# Nanobody design against a Tyzzerella phage tail terminator family protein

Target sequence: MGGIFIIQKLIDAISNQIYSIFNKPNIYVEHIKQGFLLPCFCVRCIKTQEQRHLSNRYKIFNKIEITYFPKKNYNTNDDFNNILNILYDKLIMLKFEKGFIKGENMEGYIENGAIKFFVEYNFYVFKKEETDKMQKLYI

Starting nanobody, numbered sequentially along the chain: QVQLQESGGGLVQAGGSLRLSCAASGSTISGHPLTWYRQAPGKQREWVATMVGDIFENYASSVEGRFTLSRDNAKNTVYLQMNSLKPEDTAVYYCNLDPRSRQYWGQGTQVTVSS

Computed backbone of the complex, before any changes:
Amino acid sequence: MGGIFIIQKLIDAISNQIYSIFNKPNIYVEHIKQGFLLPCFCVRCIKTQEQRHLSNRYKIFNKIEITYFPKKNYNTNDDFNNILNILYDKLIMLKFEKGFIKGENMEGYIENGAIKFFVEYNFYVFKKEETDKMQKLYI
Amino acid sequence: QVQLQESGGGLVQAGGSLRLSCAASGSTISGHPLTWYRQAPGKQREWVATMVGDIFENYASSVEGRFTLSRDNAKNTVYLQMNSLKPEDTAVYYCNLDPRSRQYWGQGTQVTVSS
Repeated sequence: MGGIFIIQKLIDAISNQIYSIFNKPNIYVEHIKQGFLLPCFCVRCIKTQEQRHLSNRYKIFNKIEITYFPKKNYNTNDDFNNILNILYDKLIMLKFEKGFIKGENMEGYIENGAIKFFVEYNFYVFKKEETDKMQKLYI
Repeated sequence: QVQLQESGGGLVQAGGSLRLSCAASGSTISGHPLTWYRQAPGKQREWVATMVGDIFENYASSVEGRFTLSRDNAKNTVYLQMNSLKPEDTAVYYCNLDPRSRQYWGQGTQVTVSS
């Protein structure tokens, strides 16, 4: 199983954590679909890089974009900052696989009446010889 | 030290209304998730409603349209207005505040809805 499945697992983990933080909000992955409900979050991996380390060990760098679309049209900067501060605080540690990974390089801003929040989650994977070894995730 | 105190519970007939209060000290309620839970005897704790300031609120489907969150920042208090009460709403209601990845709980207030 290649890197596509691990990125899906990462997005699922992020979505599950948002789901817990805000108690079952509407969450969309990749794109807002037709008929979407407000308020909602959209979770998307916008950049992935892979860097070979020792032997078969690779570091996977993932930049995540989380967008929050509020229901109310007239929000102050303080209203938006309330959500941003929660994201900064609650996404520092992500439950992923059987462990935790730290959120890094967090950035958030307000754009077109929505919040855009960016965080990086990076982790190691082993890529075994293709004949007889399984990939193993280091966290 | 953060402390939460619920109040406003009591006995009411089905179809009636109550307003619960959650007053906080040691932390402002603005900008942090504040959540109401309830627990009936012999049942697991159930999520009721969550708010973050004026920009986010969400309700369990069992109470949507009947319960409404509001707040008074000057009194550092959140309210849960409960209308059209049903016997299945009978429970101890708890408020929970999560200001810094640490949760604080009140002691709860009993709501009893009779037929």

All structures here are modelled, so read every binding effect as a prediction, not a measurement.

## CDR2 and the loops beside it

Q: After T50Y/I55R, how well does the nanobody bind?

A: Probably far less well than the template, the best design so far. In CDR2, Thr50 hydrogen-bonds to target Asn23, while Ile55 nestles among target Tyr68, Pro70, Asn75, Asp79, Phe80 and Ile83. The mutant has no reliable placement. Bulky tyrosine or charged arginine in these close quarters could be responsible.

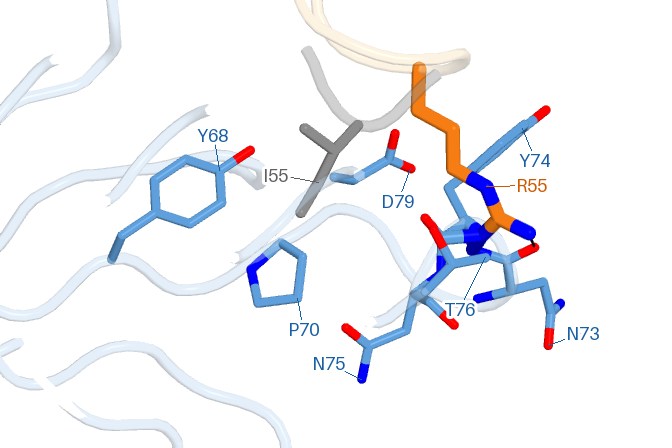
I55R near target Tyr68, Pro70 and Asp79, with the old side chain gray, the new one orange and target residues blue. Dashes in these pictures mark polar contacts in a single prediction; a bond that most other predictions lack is treated as absent in the text.

Q: Would P33G/S101V be a better or worse choice than the template?

A: Much worse, by prediction. Pro33 in CDR1 rests on target Ile86, whereas Ser101 in CDR3 has no stable partner. Glycine removes the ring and loosens the backbone, which may explain why this candidate docks so uncertainly.

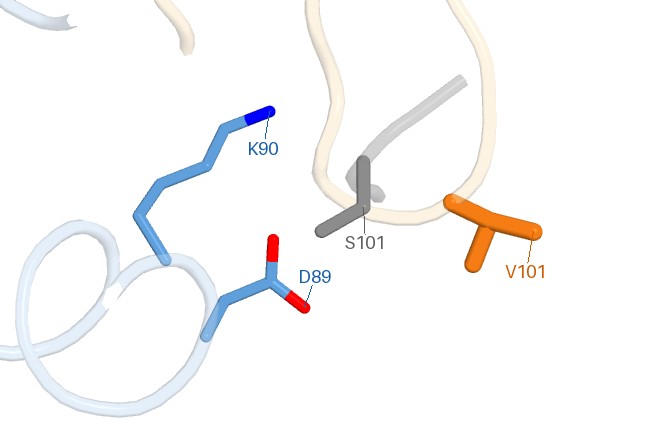
S101V overlaid on the template's pose, near target Asp89 and Lys90.

Q: Is D54L/N58Y affinity-enhancing, affinity-reducing or affinity-neutral?

A: It is predicted to be strongly affinity-reducing, with no clear binding mode. In CDR2, leucine removes Asp54's like-charge encounter with target Asp79 but puts a greasy group beside that charge. Tyrosine replaces the Asn58 amide, which hydrogen-bonds to the backbone of target Asn23 and Lys24. Either could be costly.

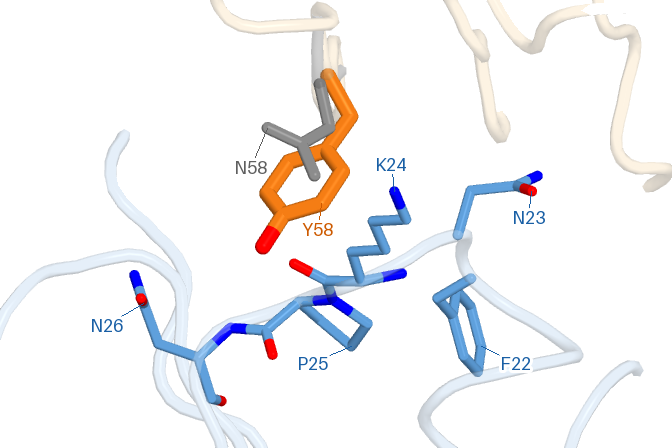
N58Y overlaid on the template's pose, near target Asn23 and Lys24.

Q: Does P33M/I55S bind less well than the template?

A: Yes, far less well in the model, which cannot place it convincingly. Serine is probably too small and polar to fill Ile55's largely hydrophobic pocket. Flexible methionine also replaces Pro33 against target Ile86, so the cause remains uncertain.

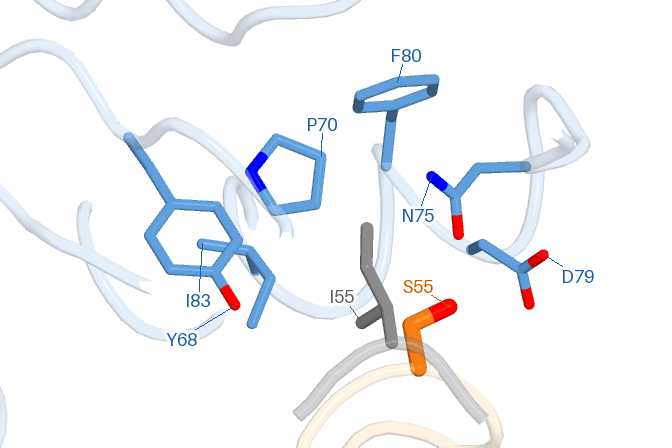
I55S overlaid on the template's pose, among target Tyr68, Pro70, Phe80 and Ile83.

Q: Claim: V52K/S101R improves on the template. Agree or disagree?

A: Disagree; it is expected to bind much worse. Val52 in CDR2 leans on target Ile83 and Ile86, where lysine would likely bury a charge. Arginine adds another positive charge in CDR3, and no dependable complex emerges.

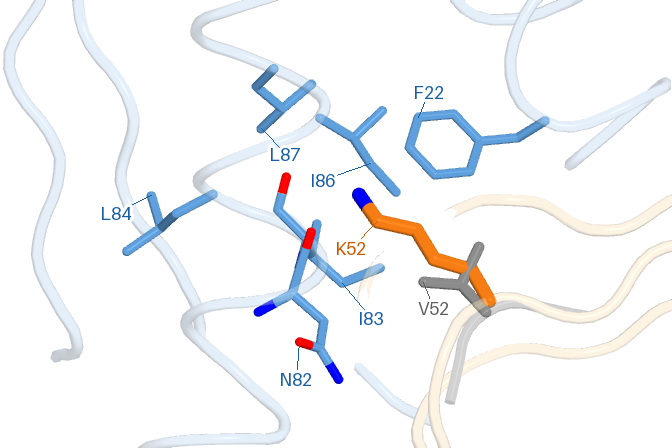
V52K overlaid on the template's pose, near target Ile83 and Ile86.

## Binder position 54 and the surrounding contacts

Q: How does D54S/P99I bind compared with the template?

A: More tightly, the model predicts. Where Asp54 faced a like charge, Ser54 hydrogen-bonds to target Lys72 and Asp79. Neither proline nor isoleucine at CDR3 position 99 touches the target consistently, though Ser101 gains a hydrogen bond to target Lys90. Relieved repulsion is a plausible reason, but neither mutation is tested alone. This candidate becomes the template.

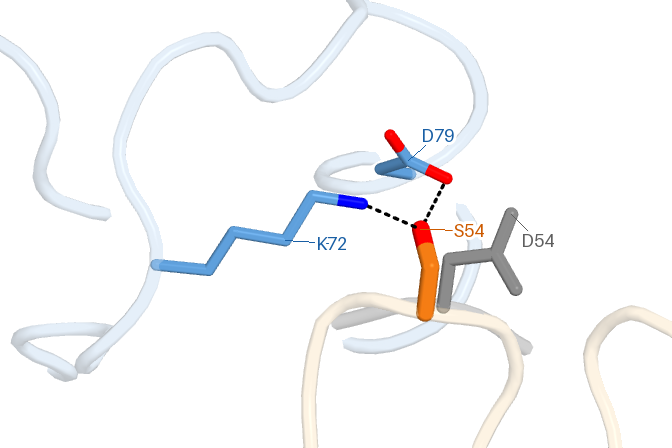
D54S beside target Lys72 and Asp79.

Q: With G31T/S54F added, how well does the new template bind?

A: Probably far less well, and its position on the target becomes uncertain. Gly31 in CDR1 only grazes target Asn82 and Ile86. Phenylalanine cannot make Ser54's hydrogen bonds and, like leucine earlier, may be ill suited to such charged surroundings.

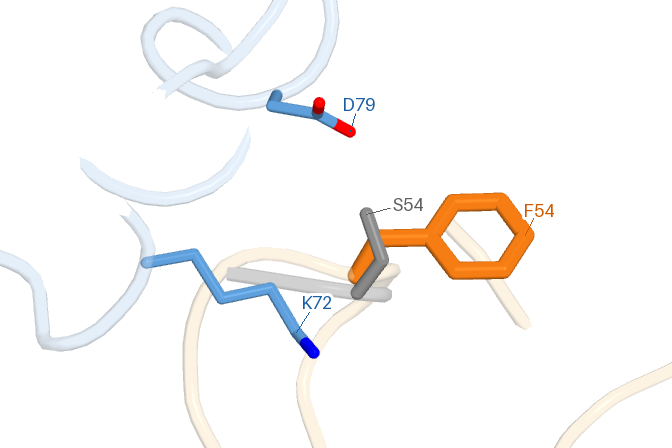
S54F beside target Lys72 and Asp79.

Q: If I order T35L/F56I, should I expect better or worse binding?

A: Expect much worse, as no trustworthy pose remains. Leucine lacks the hydroxyl with which CDR1's Thr35 bonds to target Asn23. In CDR2, Phe56 lies against target Phe22, Pro25, Pro39 and Tyr68, ring-shaped residues that isoleucine probably covers less well.

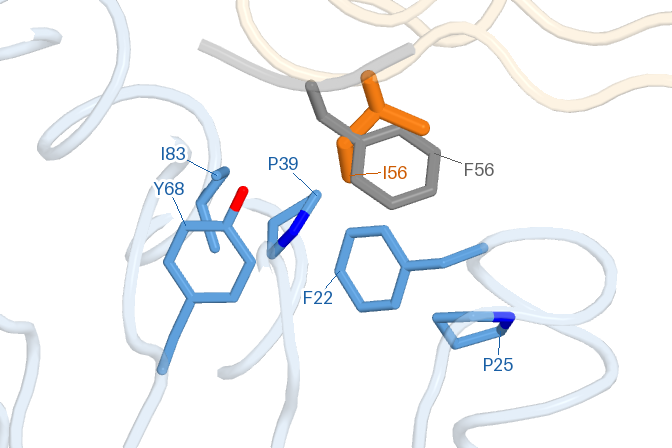
F56I among target Phe22, Pro25, Pro39 and Tyr68.

Q: Does G31T/S101E enhance affinity, reduce it or leave it unchanged?

A: It reduces predicted affinity. Thr31 settles against target Asn82, to which Ser30 gains a backbone hydrogen bond. Glu101 loses serine's bond to target Lys90, while Arg100 gains a backbone bond there and a salt bridge to target Asp89. These contacts do not readily explain the drop. Still, a pose survives with Thr31, which points to S54F as the bigger problem in G31T/S54F.

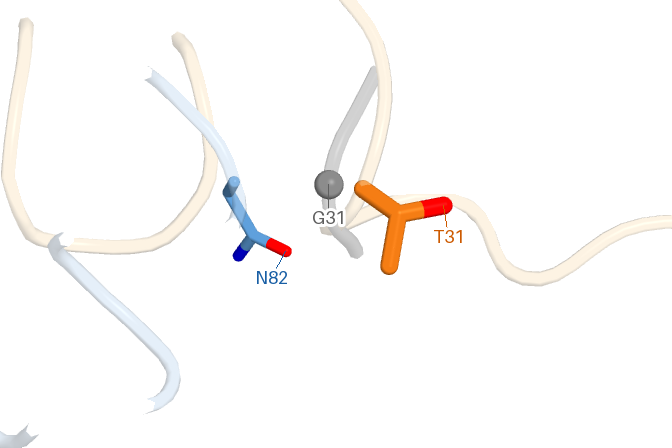
G31T beside target Asn82.

## The aromatic patch and the CDR3 contacts

Q: Is F56M/E57M a weaker binder than the template?

A: Yes, much weaker by prediction, with no settled docking. Glu57 in CDR2 merely brushes target Pro39, so losing Phe56's ring seems the likelier cause. Methionine is hydrophobic but offers no flat, rigid face.

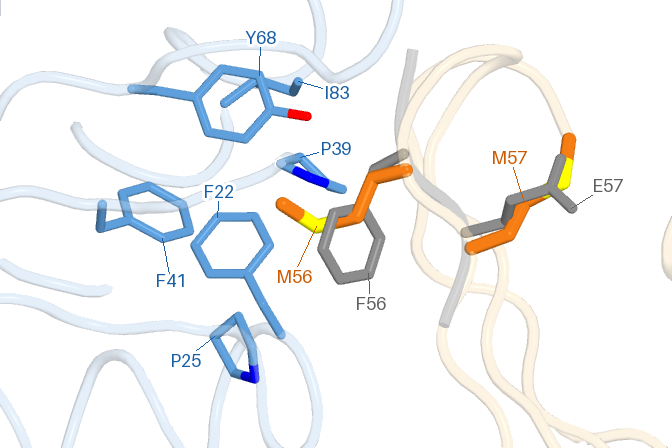
F56M/E57M near target Phe22, Pro25, Pro39 and Tyr68.

Q: Claim: F56M/N58I outperforms the template. Agree or disagree?

A: Disagree; computed binding is far worse and the pose unreliable. Besides removing the ring, this candidate gives up Asn58's hydrogen bonds to the backbone of target Asn23 and Lys24, which isoleucine's side chain cannot form.

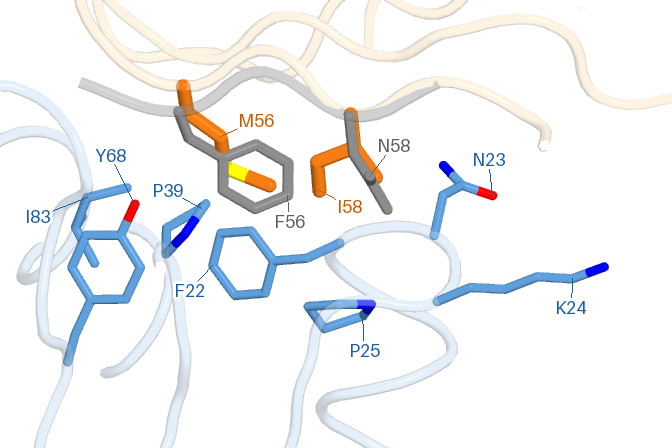
F56M/N58I overlaid on the template's pose, near target Phe22, Asn23, Lys24 and Tyr68.

Q: How would you describe D98Y/R100H relative to the template?

A: It is modelled as binding far more weakly. In CDR3, Asp98 forms a salt bridge with target Lys90, and Arg100 lies against target Asp89. Tyrosine and mostly neutral histidine remove these complementary charges, perhaps explaining why no credible arrangement is found.

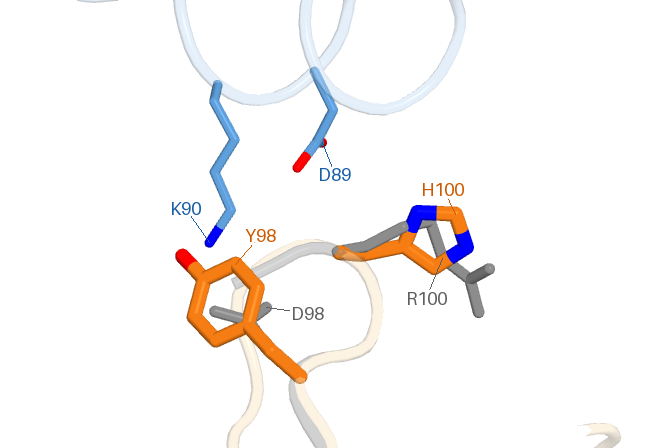
D98Y/R100H overlaid on the template's pose, near target Asp89 and Lys90.

## Around target Phe22 and Ile86

Q: How well does the nanobody bind after P33L/S101I?

A: Probably far better than before. Leu33 keeps proline's contact with target Ile86 and also reaches target Phe22. Ile101 has no steady partner and loses serine's bond to target Lys90, but Arg100 gains a backbone bond to that lysine. Leucine's branched side chain plausibly fills the hydrophobic gap well, although the two mutations are not separated. Both pass into the new template.

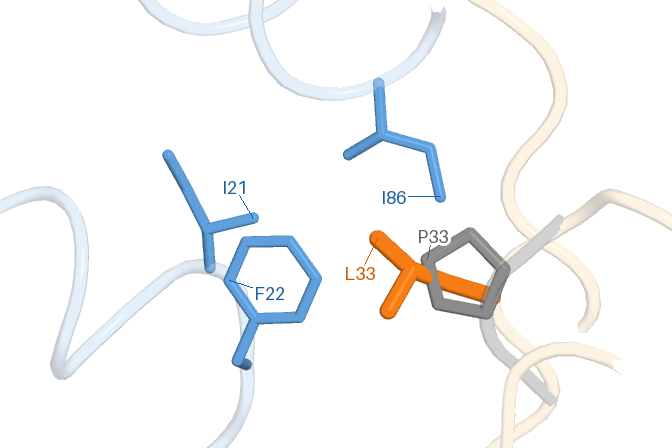
P33L near target Ile21, Phe22 and Ile86.

Q: Should I expect V52A/S54D to bind better or worse than this template?

A: Much worse, according to the model, which finds no firm placement. Alanine shortens Val52's reach toward target Ile83 and Ile86. Ser54 now only skims target Lys72, Asn75 and Asp79, but aspartate may restore the repulsion. Since the starting design docks with Asp54, that charge alone is unlikely to explain the result.

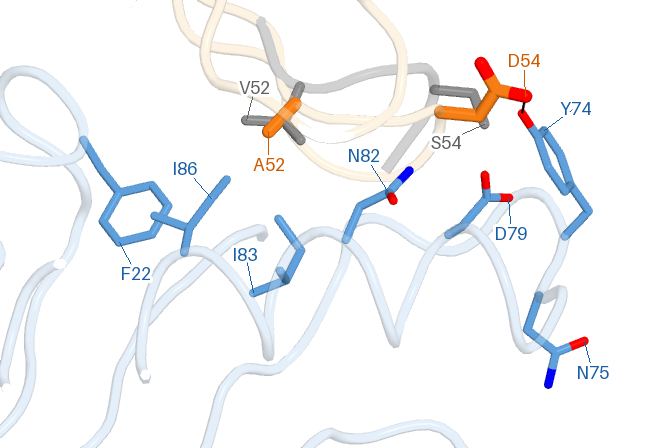
V52A/S54D near target Asp79, Ile83 and Ile86.

Q: Would you class F56Y/R100Y as affinity-enhancing, affinity-reducing or affinity-neutral?

A: Roughly affinity-neutral, as predicted. Tyr56 keeps phenylalanine's partners and adds a hydrogen bond to the backbone of target Phe22. Tyr100 retains the backbone bond to target Lys90 and rests on target Asp89, while Thr50 presses against target Asn23. The extra contacts bring no clear gain, so the template stays.

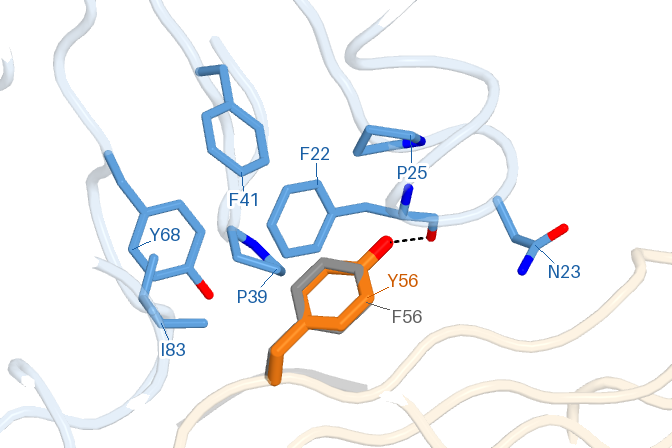
F56Y among target Phe22, Pro25, Pro39 and Tyr68.

## What this target wants

The best design carries P33L/D54S/P99I/S101I. It has a confidently modelled interface and is predicted to bind far better than the starting nanobody.

Its sequence: QVQLQESGGGLVQAGGSLRLSCAASGSTISGHLLTWYRQAPGKQREWVATMVGSIFENYASSVEGRFTLSRDNAKNTVYLQMNSLKPEDTAVYYCNLDIRIRQYWGQGTQVTVSS

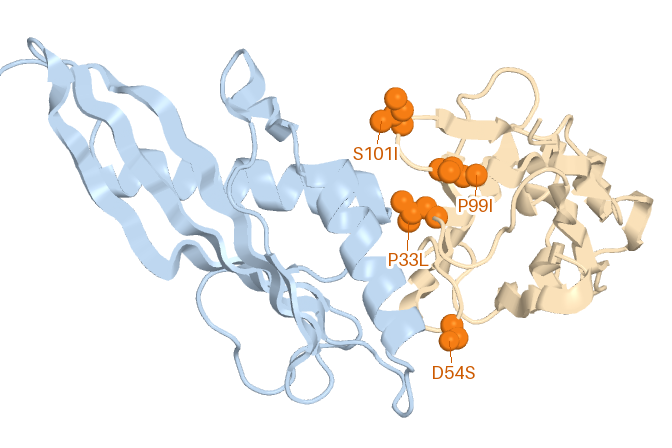
The whole final complex, with the target pale blue, the binder pale orange and side chains that differ from the start as orange spheres.

The predictions favor a hydrophobic center, with binder Leu33 against target Phe22 and Ile86, Val52 against target Ile83 and Ile86, and Ile55 in the pocket by target Tyr68, to which it also makes a backbone hydrogen bond. Binder position 56 appears to need an aromatic ring, either phenylalanine or tyrosine.

Around that center, they favor keeping framework Trp47 against target Asn23 and Lys24, the hydrogen bonds of Thr50 and Asn58 to the same loop, and Asp98's salt bridge to target Lys90. Small, neutral serine suits binder position 54 beside target Asp79. Position 100 bonds through its backbone and accepts arginine or tyrosine.

The predictions argue against charged or smaller side chains at binder positions 52 and 55, large hydrophobic ones at 54, and replacing the polar anchors. Because every candidate changes two residues, these preferences for individual positions remain inferences.